Q: The target is a DUF943 family protein from Enterobacteriaceae, possibly a single domain of it: MKNKFPVMLLCLFMIGAIYNFWTLRPVSILYVYSDGYGIVNLVVDHMPLTDRGKIGWYLAHREYIQSTYPLFPEIRHRYYVTNVGEGFTNQENSPHEDLRCFPAIDSKKNCVIKDYFLIVDENVNENTRFYVSDGEVEYQMMSEHKLEFIPRPEALQE
The starting design is a 64-residue minibinder: MLSPEDRALAREAADILAADMPKREARIAFSRGELKIPPDMPDYEYYRRIADAVFDYLVDMEYR

The two are predicted to dock like this:
Amino acid sequence: MKNKFPVMLLCLFMIGAIYNFWTLRPVSILYVYSDGYGIVNLVVDHMPLTDRGKIGWYLAHREYIQSTYPLFPEIRHRYYVTNVGEGFTNQENSPHEDLRCFPAIDSKKNCVIKDYFLIVDENVNENTRFYVSDGEVEYQMMSEHKLEFIPRPEALQE
Amino acid sequence: MLSPEDRALAREAADILAADMPKREARIAFSRGELKIPPDMPDYEYYRRIADAVFDYLVDMEYR
Repeated sequence: MKNKFPVMLLCLFMIGAIYNFWTLRPVSILYVYSDGYGIVNLVVDHMPLTDRGKIGWYLAHREYIQSTYPLFPEIRHRYYVTNVGEGFTNQENSPHEDLRCFPAIDSKKNCVIKDYFLIVDENVNENTRFYVSDGEVEYQMMSEHKLEFIPRPEALQE
Repeated sequence: MLSPEDRALAREAADILAADMPKREARIAFSRGELKIPPDMPDYEYYRRIADAVFDYLVDMEYR
């Protein structure tokens, strides 16, 4: 008799499917700040699980970002991407947190924890560079489909 | 990741630049110099990481 074993497998599959749907749902941009001089902050509703997922997400949104915030020669363009976490917070209620606050938001809850899970350098006439894992891992985009890992340089002196 | 000494140097450099001019202007001026670093210079990736730290400190000061 196939009493409980097939039902148990179905339940495990369903639990796994629900978990994967929730954790792999599309990442949405909640807020964008730009100073018009090369800095763009992107606040998203959750972060992709892997470094490749973070870069892939950016690449899927790259055309939108660049059409809205064009690249200019002779200035550096650096994009800082962070997770909103539990929501925008009030600086007064988070005195021990390293915060990034956005004065353009008309609310006292205008800060996020300064934890950039992805930093992107987009400069005219240079390959795009990506910083993941707290800036410890760096990739360079060599072509539309090729990322090259950039090893940490050997230190000249400690 | 930069050594503690290199991070301290980058912060000091950012402090000096931001003391002499408005913080946004300091960032933009620094970035113009940064873009001129020849990619084929010896130890380019090391110096670029120092420059990244300076730039990030300048940005942090600007939006504090």
Where do they meet?

A: The binder's second and third helices lie against target strands and loops bearing charged residues, such as Asp35, Arg76, Arg78 and Arg129, and greasy ones, such as Tyr33, Tyr37 and Ile39. All structures and outcomes here are computed, not measured.

Q: Take glutamate in place of binder Arg24, which touches target Tyr37, and phenylalanine in place of Asp56, which binds target Arg78 and Tyr80. Does this mutant hold on more tightly?

A: Seemingly not; its predicted grip loosens greatly, with no reliable pose. Phenylalanine cannot keep aspartate's salt bridge or hydrogen bond, though either substitution could be responsible.

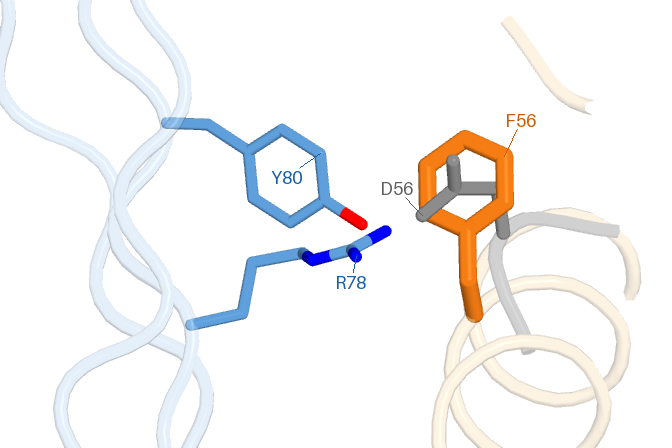
Phenylalanine in place of Asp56 near target Arg78 and Tyr80, with the old side chain gray, the new orange and target residues blue. Only one of the repeated predictions is pictured each time, with dashes for its possible hydrogen bonds; the text counts only contacts that most of the models share.

Q: Consider tryptophan in place of Met1, which contacts target Glu136 and Arg152, and lysine in place of Arg48, which contacts target Arg129, Tyr131 and Glu138. Gain, loss or neutral?

A: A predicted loss, with the placement uncertain. Lysine keeps the charge but may miss arginine's hydrogen bond to target Tyr131; tryptophan's bulk could also matter.

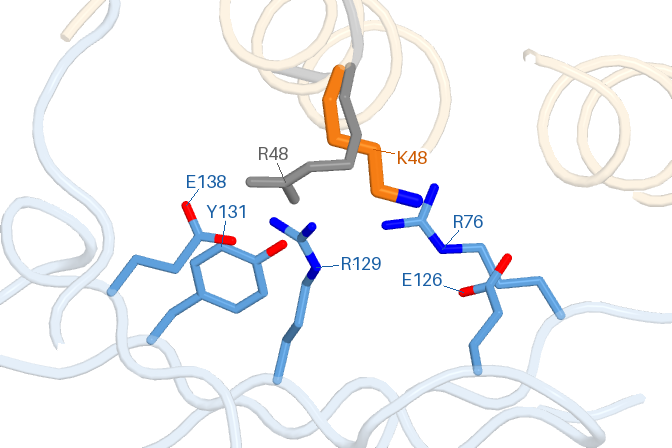
Lysine in place of Arg48, with target Arg129, Tyr131 and Glu138.

Q: What happens with isoleucine in place of Met1, lysine in place of Tyr46, which rests on target Pro153, and glycine in place of Ala51, which grazes target Arg76?

A: Predicted binding gets much weaker, and no clear pose emerges. Losing the ring against the proline is one possible cause.

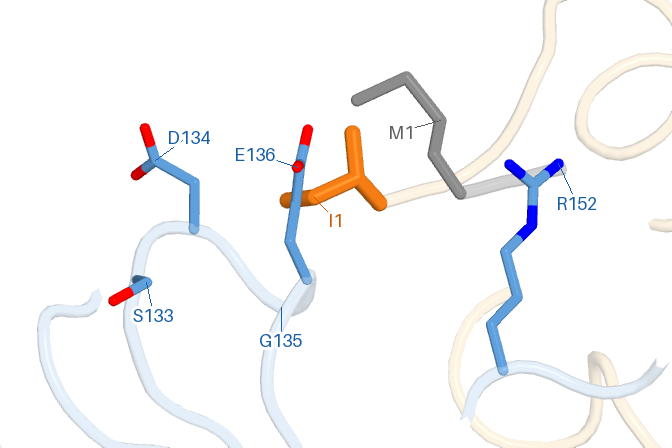
Isoleucine in place of Met1, overlaid on the earlier pose near target Glu136 and Arg152.

Q: Binder Tyr63 lies against target Tyr33 and Arg100 and hydrogen-bonds to target Asp35. With arginine there, plus alanine in place of Glu5 and arginine in place of Asp43, both without steady contacts, is binding tightened or loosened?

A: Greatly loosened, by the look of the prediction, which cannot place the binder confidently. Target Arg100 may repel the new Arg63.

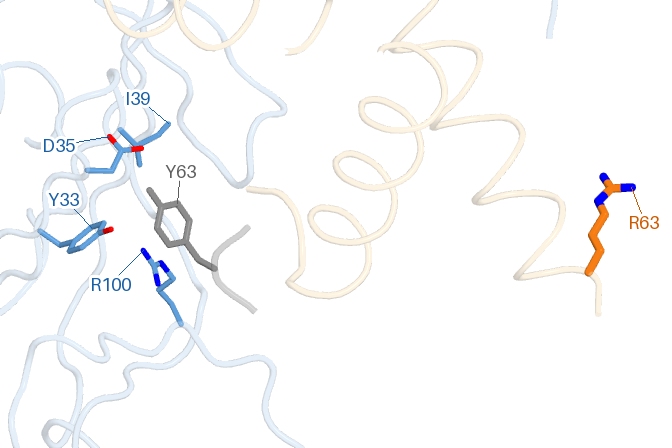
Arginine in place of Tyr63, overlaid on the earlier pose near target Tyr33, Asp35 and Arg100.

Q: Suppose we have glutamate in place of Tyr63 and alanine in place of Arg27, which contacts target Asp35, Tyr37 and Ile39. What would happen?

A: Binding would probably weaken sharply; the computed pose is unreliable. Alanine cannot make arginine's salt bridge, and glutamate brings like charge toward target Asp35.

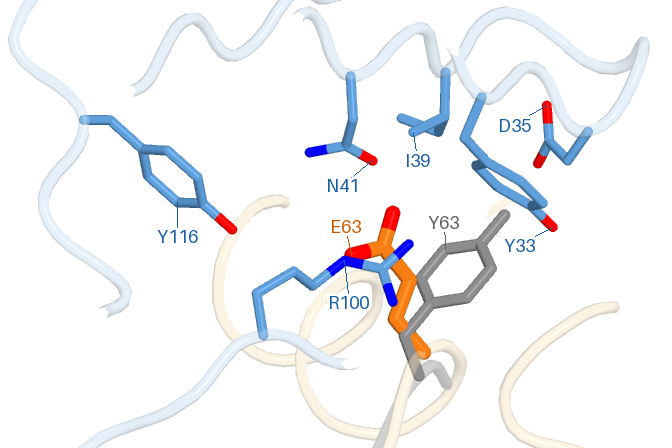
Glutamate in place of Tyr63, overlaid on the earlier pose near target Tyr33, Asp35 and Arg100.

Q: Predict the effect of valine in place of Ile28, serine in place of Arg32 and tyrosine in place of Phe55. The old residues respectively touch target Tyr37, brush Glu74, and cover Ile39, Arg76 and Arg78.

A: Complex formation is predicted to be about unaffected, so the starting design remains the current lead. Valine still touches target Tyr37, and serine hydrogen-bonds to target Glu74's backbone. Tyrosine keeps both arginines but leaves target Ile39, which binder Tyr63 now touches. These small changes may cancel.

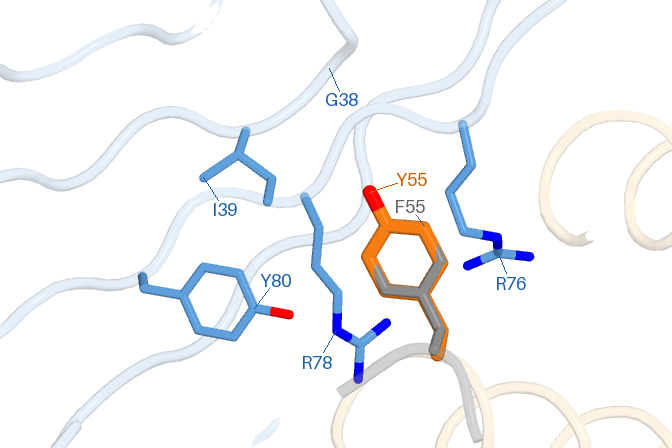
Tyrosine in place of Phe55, with target Ile39, Arg76 and Arg78.

Q: Binder Glu34 pairs with target Arg76, and binder Glu45 with target Arg129. Do serine in place of Glu34, phenylalanine in place of Asp43 and isoleucine in place of Glu45 tighten the hold?

A: Seemingly not; the modelled grip is far looser, without a dependable pose. Stripping acids from beside target arginines may be the cost.

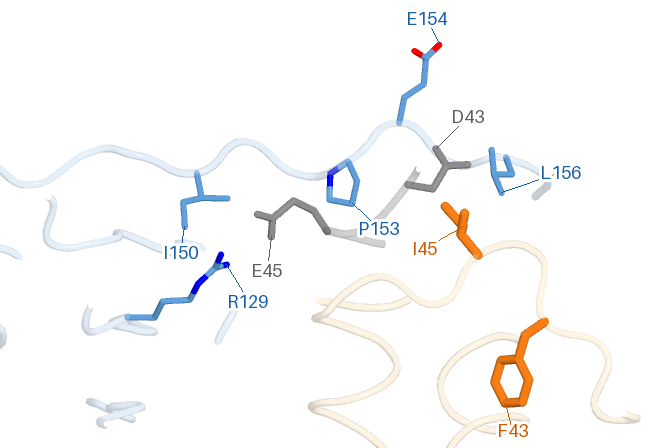
Isoleucine in place of Glu45 and phenylalanine in place of Asp43, overlaid on the earlier pose near target Arg129 and Pro153.

Q: How would you label aspartate in place of Ser31 and phenylalanine in place of Glu34, both old residues touching target Arg76, together with aspartate in place of Tyr63?

A: A large predicted loss, with no convincing pose. Position 34 gives up its salt bridge and position 63 its packing surface; either might account for it.

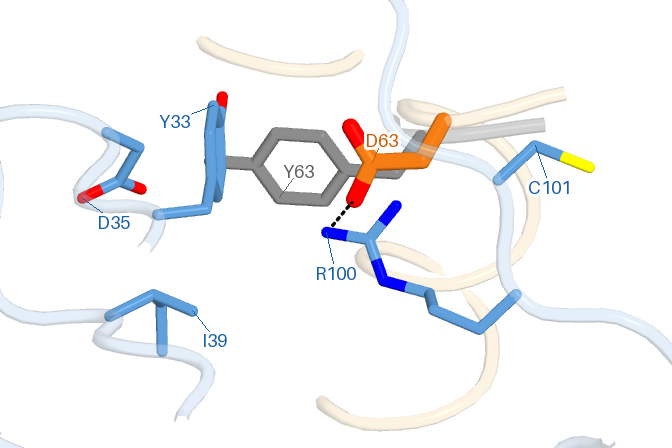
Aspartate in place of Tyr63, with target Tyr33, Asp35 and Arg100.

Q: What if we go with glutamate in place of both Arg48 and Asp60, the latter paired with target Lys114?

A: Predicted binding gets far weaker, and the pose is unresolved. Reversing the charge at 48 may turn attraction to target Glu138 into repulsion.

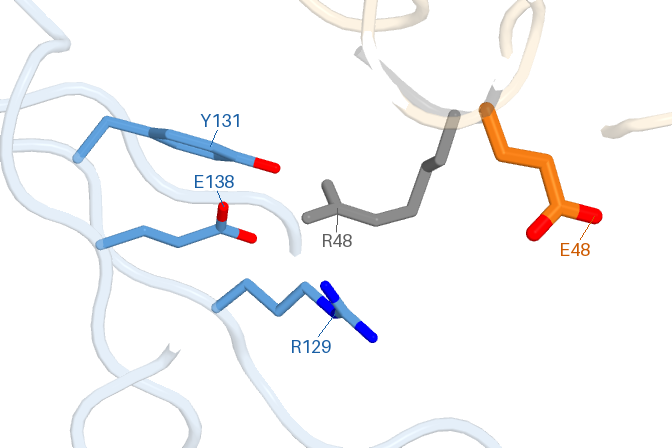
Glutamate in place of Arg48, overlaid on the earlier pose near target Arg129, Tyr131 and Glu138.

Q: With isoleucine in place of Ala13, off the interface in the first helix, and leucine in place of Tyr63, is binding tightened or loosened?

A: Greatly tightened, by the look of the prediction, and this becomes the current lead. Leucine drops the hydrogen bond but keeps target Tyr33 and Arg100 and reaches Pro103. Binder Asp60 gains a salt bridge to target Arg100, while binder Met1 and Phe55 lose some packing. A compact greasy residue may suit this patch, though Ile13, still off the interface, could help the fold.

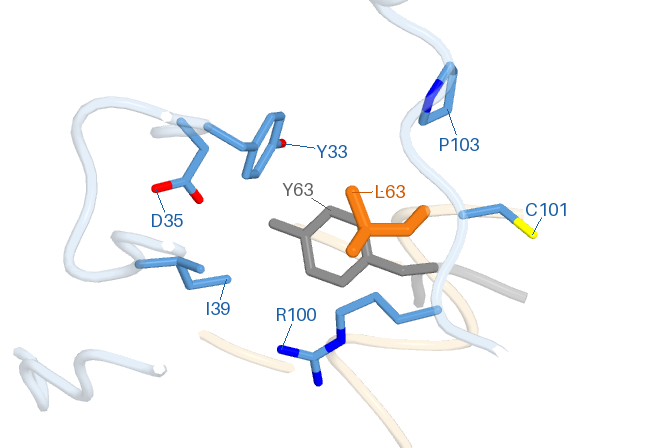
Leucine in place of Tyr63, with target Tyr33, Arg100 and Pro103.

Q: Suppose we add proline in place of Lys23 and lysine in place of Pro39, neither steadily touching the target, and glycine in place of Ala51, beside target Arg76.

A: Binding would likely improve, and all three carry forward in the current lead. From its loop, Lys39 forms a salt bridge with target Glu126, a plausible source of the gain. Pro23 makes no steady contact, and Gly51 only skims the arginine. Binder Leu35 now meets target Arg76, and Phe55 regains target Ile39.

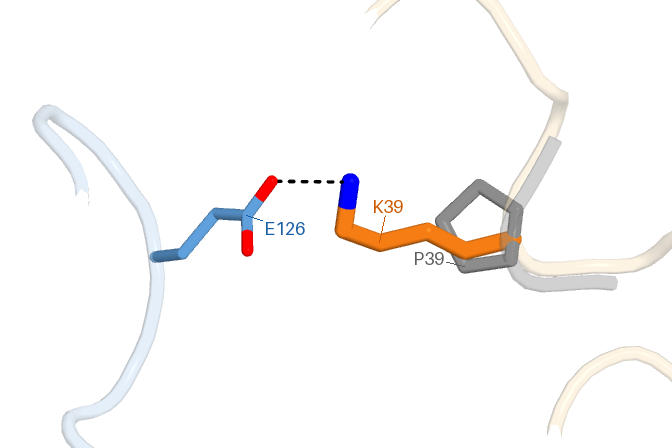
Lysine in place of Pro39, with target Glu126.

Q: Predict the effect of glutamine in place of Glu34, the partner of target Arg76, leucine in place of Ile50, off the interface, and glutamine in place of Glu62, near target Asp35.

A: Complex formation is predicted to be strongly disfavored. The binder shifts: Gln62 hydrogen-bonds to target Asp134's backbone, Gln34 merely brushes target Lys114, and binder Ser31 and Leu35 lose contacts with target Arg76. The lost charge at 34 may unseat the second helix.

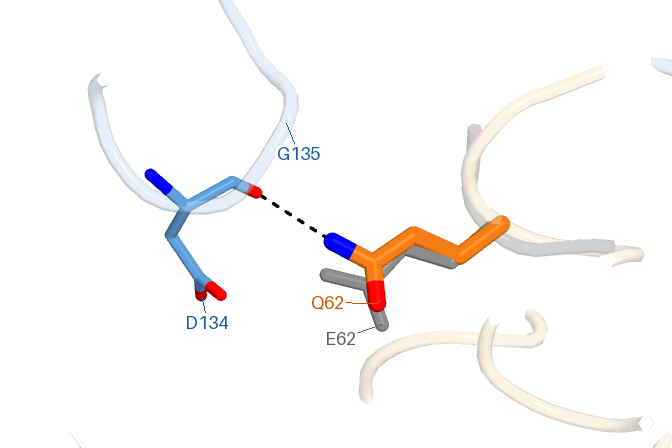
Glutamine in place of Glu62 near target Asp134 and Gly135, with the old binder overlaid on the new pose.

Q: Binder Arg48 contacts target Arg129 and Tyr131, and Asp60 now pairs with target Arg100 and Lys114. Do aspartate in place of Arg48 and glutamine in place of Asp60 strengthen the grip?

A: Seemingly not; it slackens greatly in the prediction, leaving no trustworthy pose. Aspartate may be too short to reach the tyrosine, and neutral glutamine cannot form salt bridges.

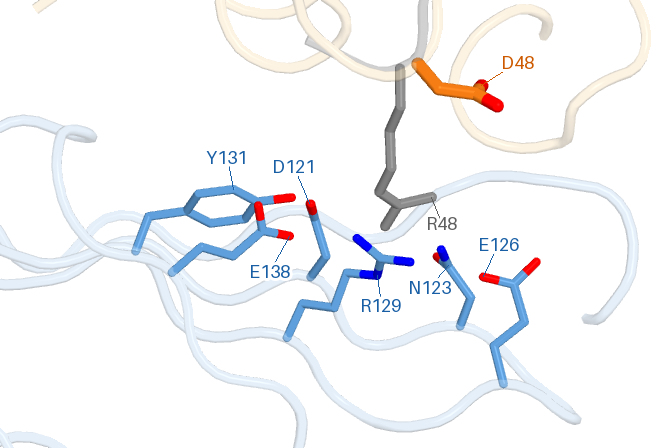
Aspartate in place of Arg48, overlaid on the earlier pose near target Arg129, Tyr131 and Glu138.

Q: Is phenylalanine in place of Ile28, on target Tyr37, with tryptophan in place of Asp60, a gain, a loss or neutral?

A: A large predicted loss. Phenylalanine keeps that tyrosine and adds target Ile75, but tryptophan only grazes target Lys114, and binder Arg24, Ser31 and Glu34 each lose a contact. The added packing apparently cannot offset the lost polar interactions.

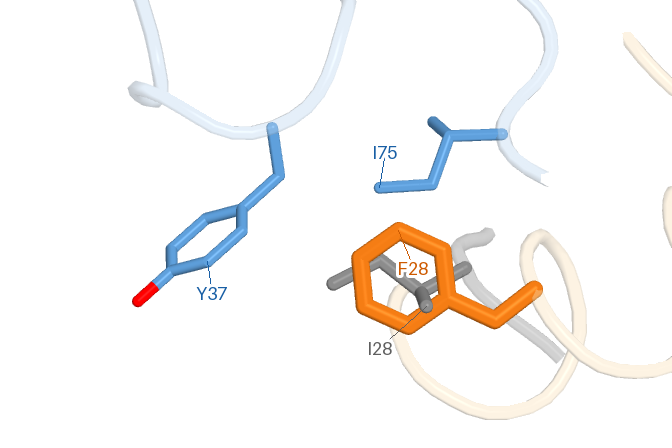
Phenylalanine in place of Ile28, with target Tyr37 and Ile75.

Q: What happens with tryptophan in place of both Ile28 and Arg24, now paired with target Asp35, plus isoleucine in place of Tyr46, which covers target Pro153, Ala155 and Leu156?

A: Predicted binding gets much weaker, with no settled pose. The tryptophans may crowd the target's Tyr37 loop, while isoleucine offers less surface than tyrosine.

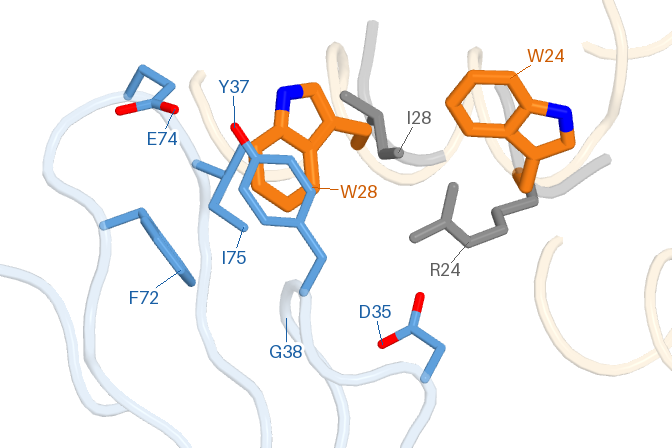
Tryptophan in place of Ile28 and Arg24, overlaid on the earlier pose near target Asp35, Tyr37 and Ile75.

Q: With glycine in place of Ser31, which contacts target Ile75 and Arg76, and aspartate in place of Glu45, paired with target Arg129, is binding tightened or loosened?

A: Seemingly neither, so the current lead stays. Glycine hardly reaches target Arg76, aspartate trades the salt bridge for contact with target Pro153, and binder Leu35 moves from target Arg76 to Asn123. The lost contacts may be dispensable.

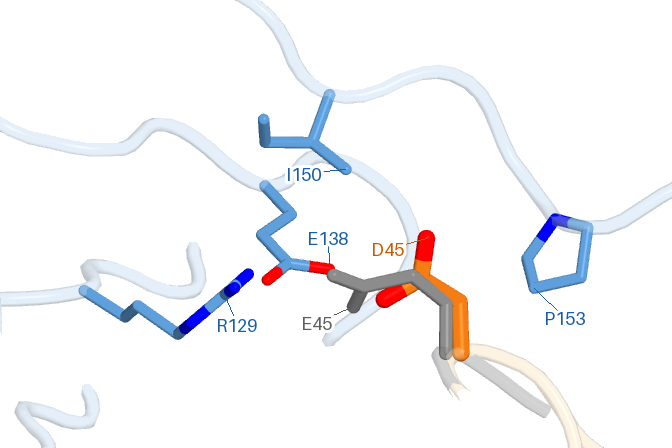
Aspartate in place of Glu45, with target Arg129, Glu138 and Pro153.

Q: Suppose we have glutamine in place of Glu34, target Arg76's partner, with arginine in place of Ile16 and leucine in place of Asp43, both lacking steady contacts.

A: Binding would probably weaken greatly, and no pose is credible. The missing salt bridge is again a suspect, though a charge at 16 could disturb the fold.

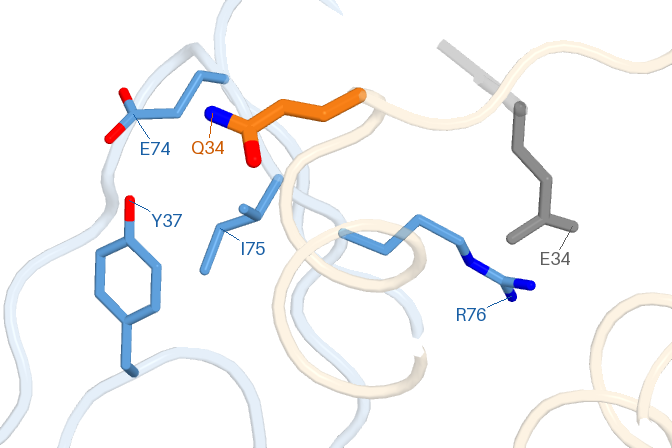
Glutamine in place of Glu34, overlaid on the earlier pose near target Ile75 and Arg76.

Q: Which design is best overall?

A: The one carrying Ile13, Pro23, Lys39, Gly51 and Leu63, predicted to bind far better than the start, with a confidently modelled interface: MLSPEDRALAREIADILAADMPPREARIAFSRGELKIPKDMPDYEYYRRIGDAVFDYLVDMELR

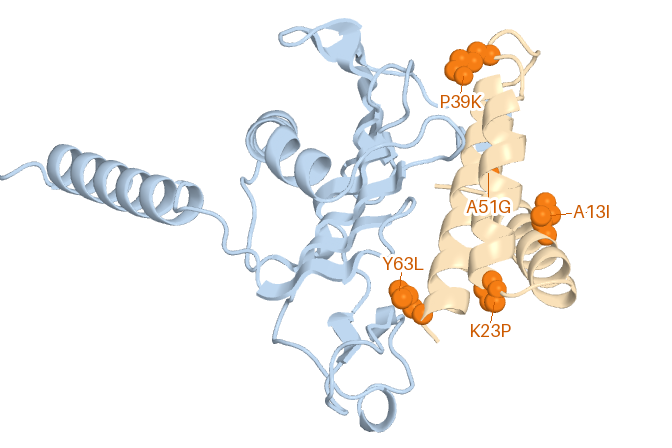
The final complex, with the target pale blue, the binder pale orange and the changed side chains as orange spheres.

Q: What does this target want from a binder?

A: The predictions favor acids facing its basic residues: binder Glu34, Asp52 and Asp56 at target Arg76 and Arg78, and binder Asp60 at target Arg100 and Lys114. They favor binder Arg24 and Arg27 at target Asp35, Lys39 at target Glu126, and Arg48 at target Tyr131.

For packing, they favor a modest aliphatic residue at binder position 28 against target Tyr37, aromatics at 46 and 55, and leucine at 63 against target Tyr33 and Pro103. Positions 31, 32 and 45 tolerate the changes to smaller residues seen here.

They argue against charge at 63, bulky rings at 28, and replacing Glu34, Arg48 or Asp60. Every mutant combines substitutions, so each single-position preference remains an inference.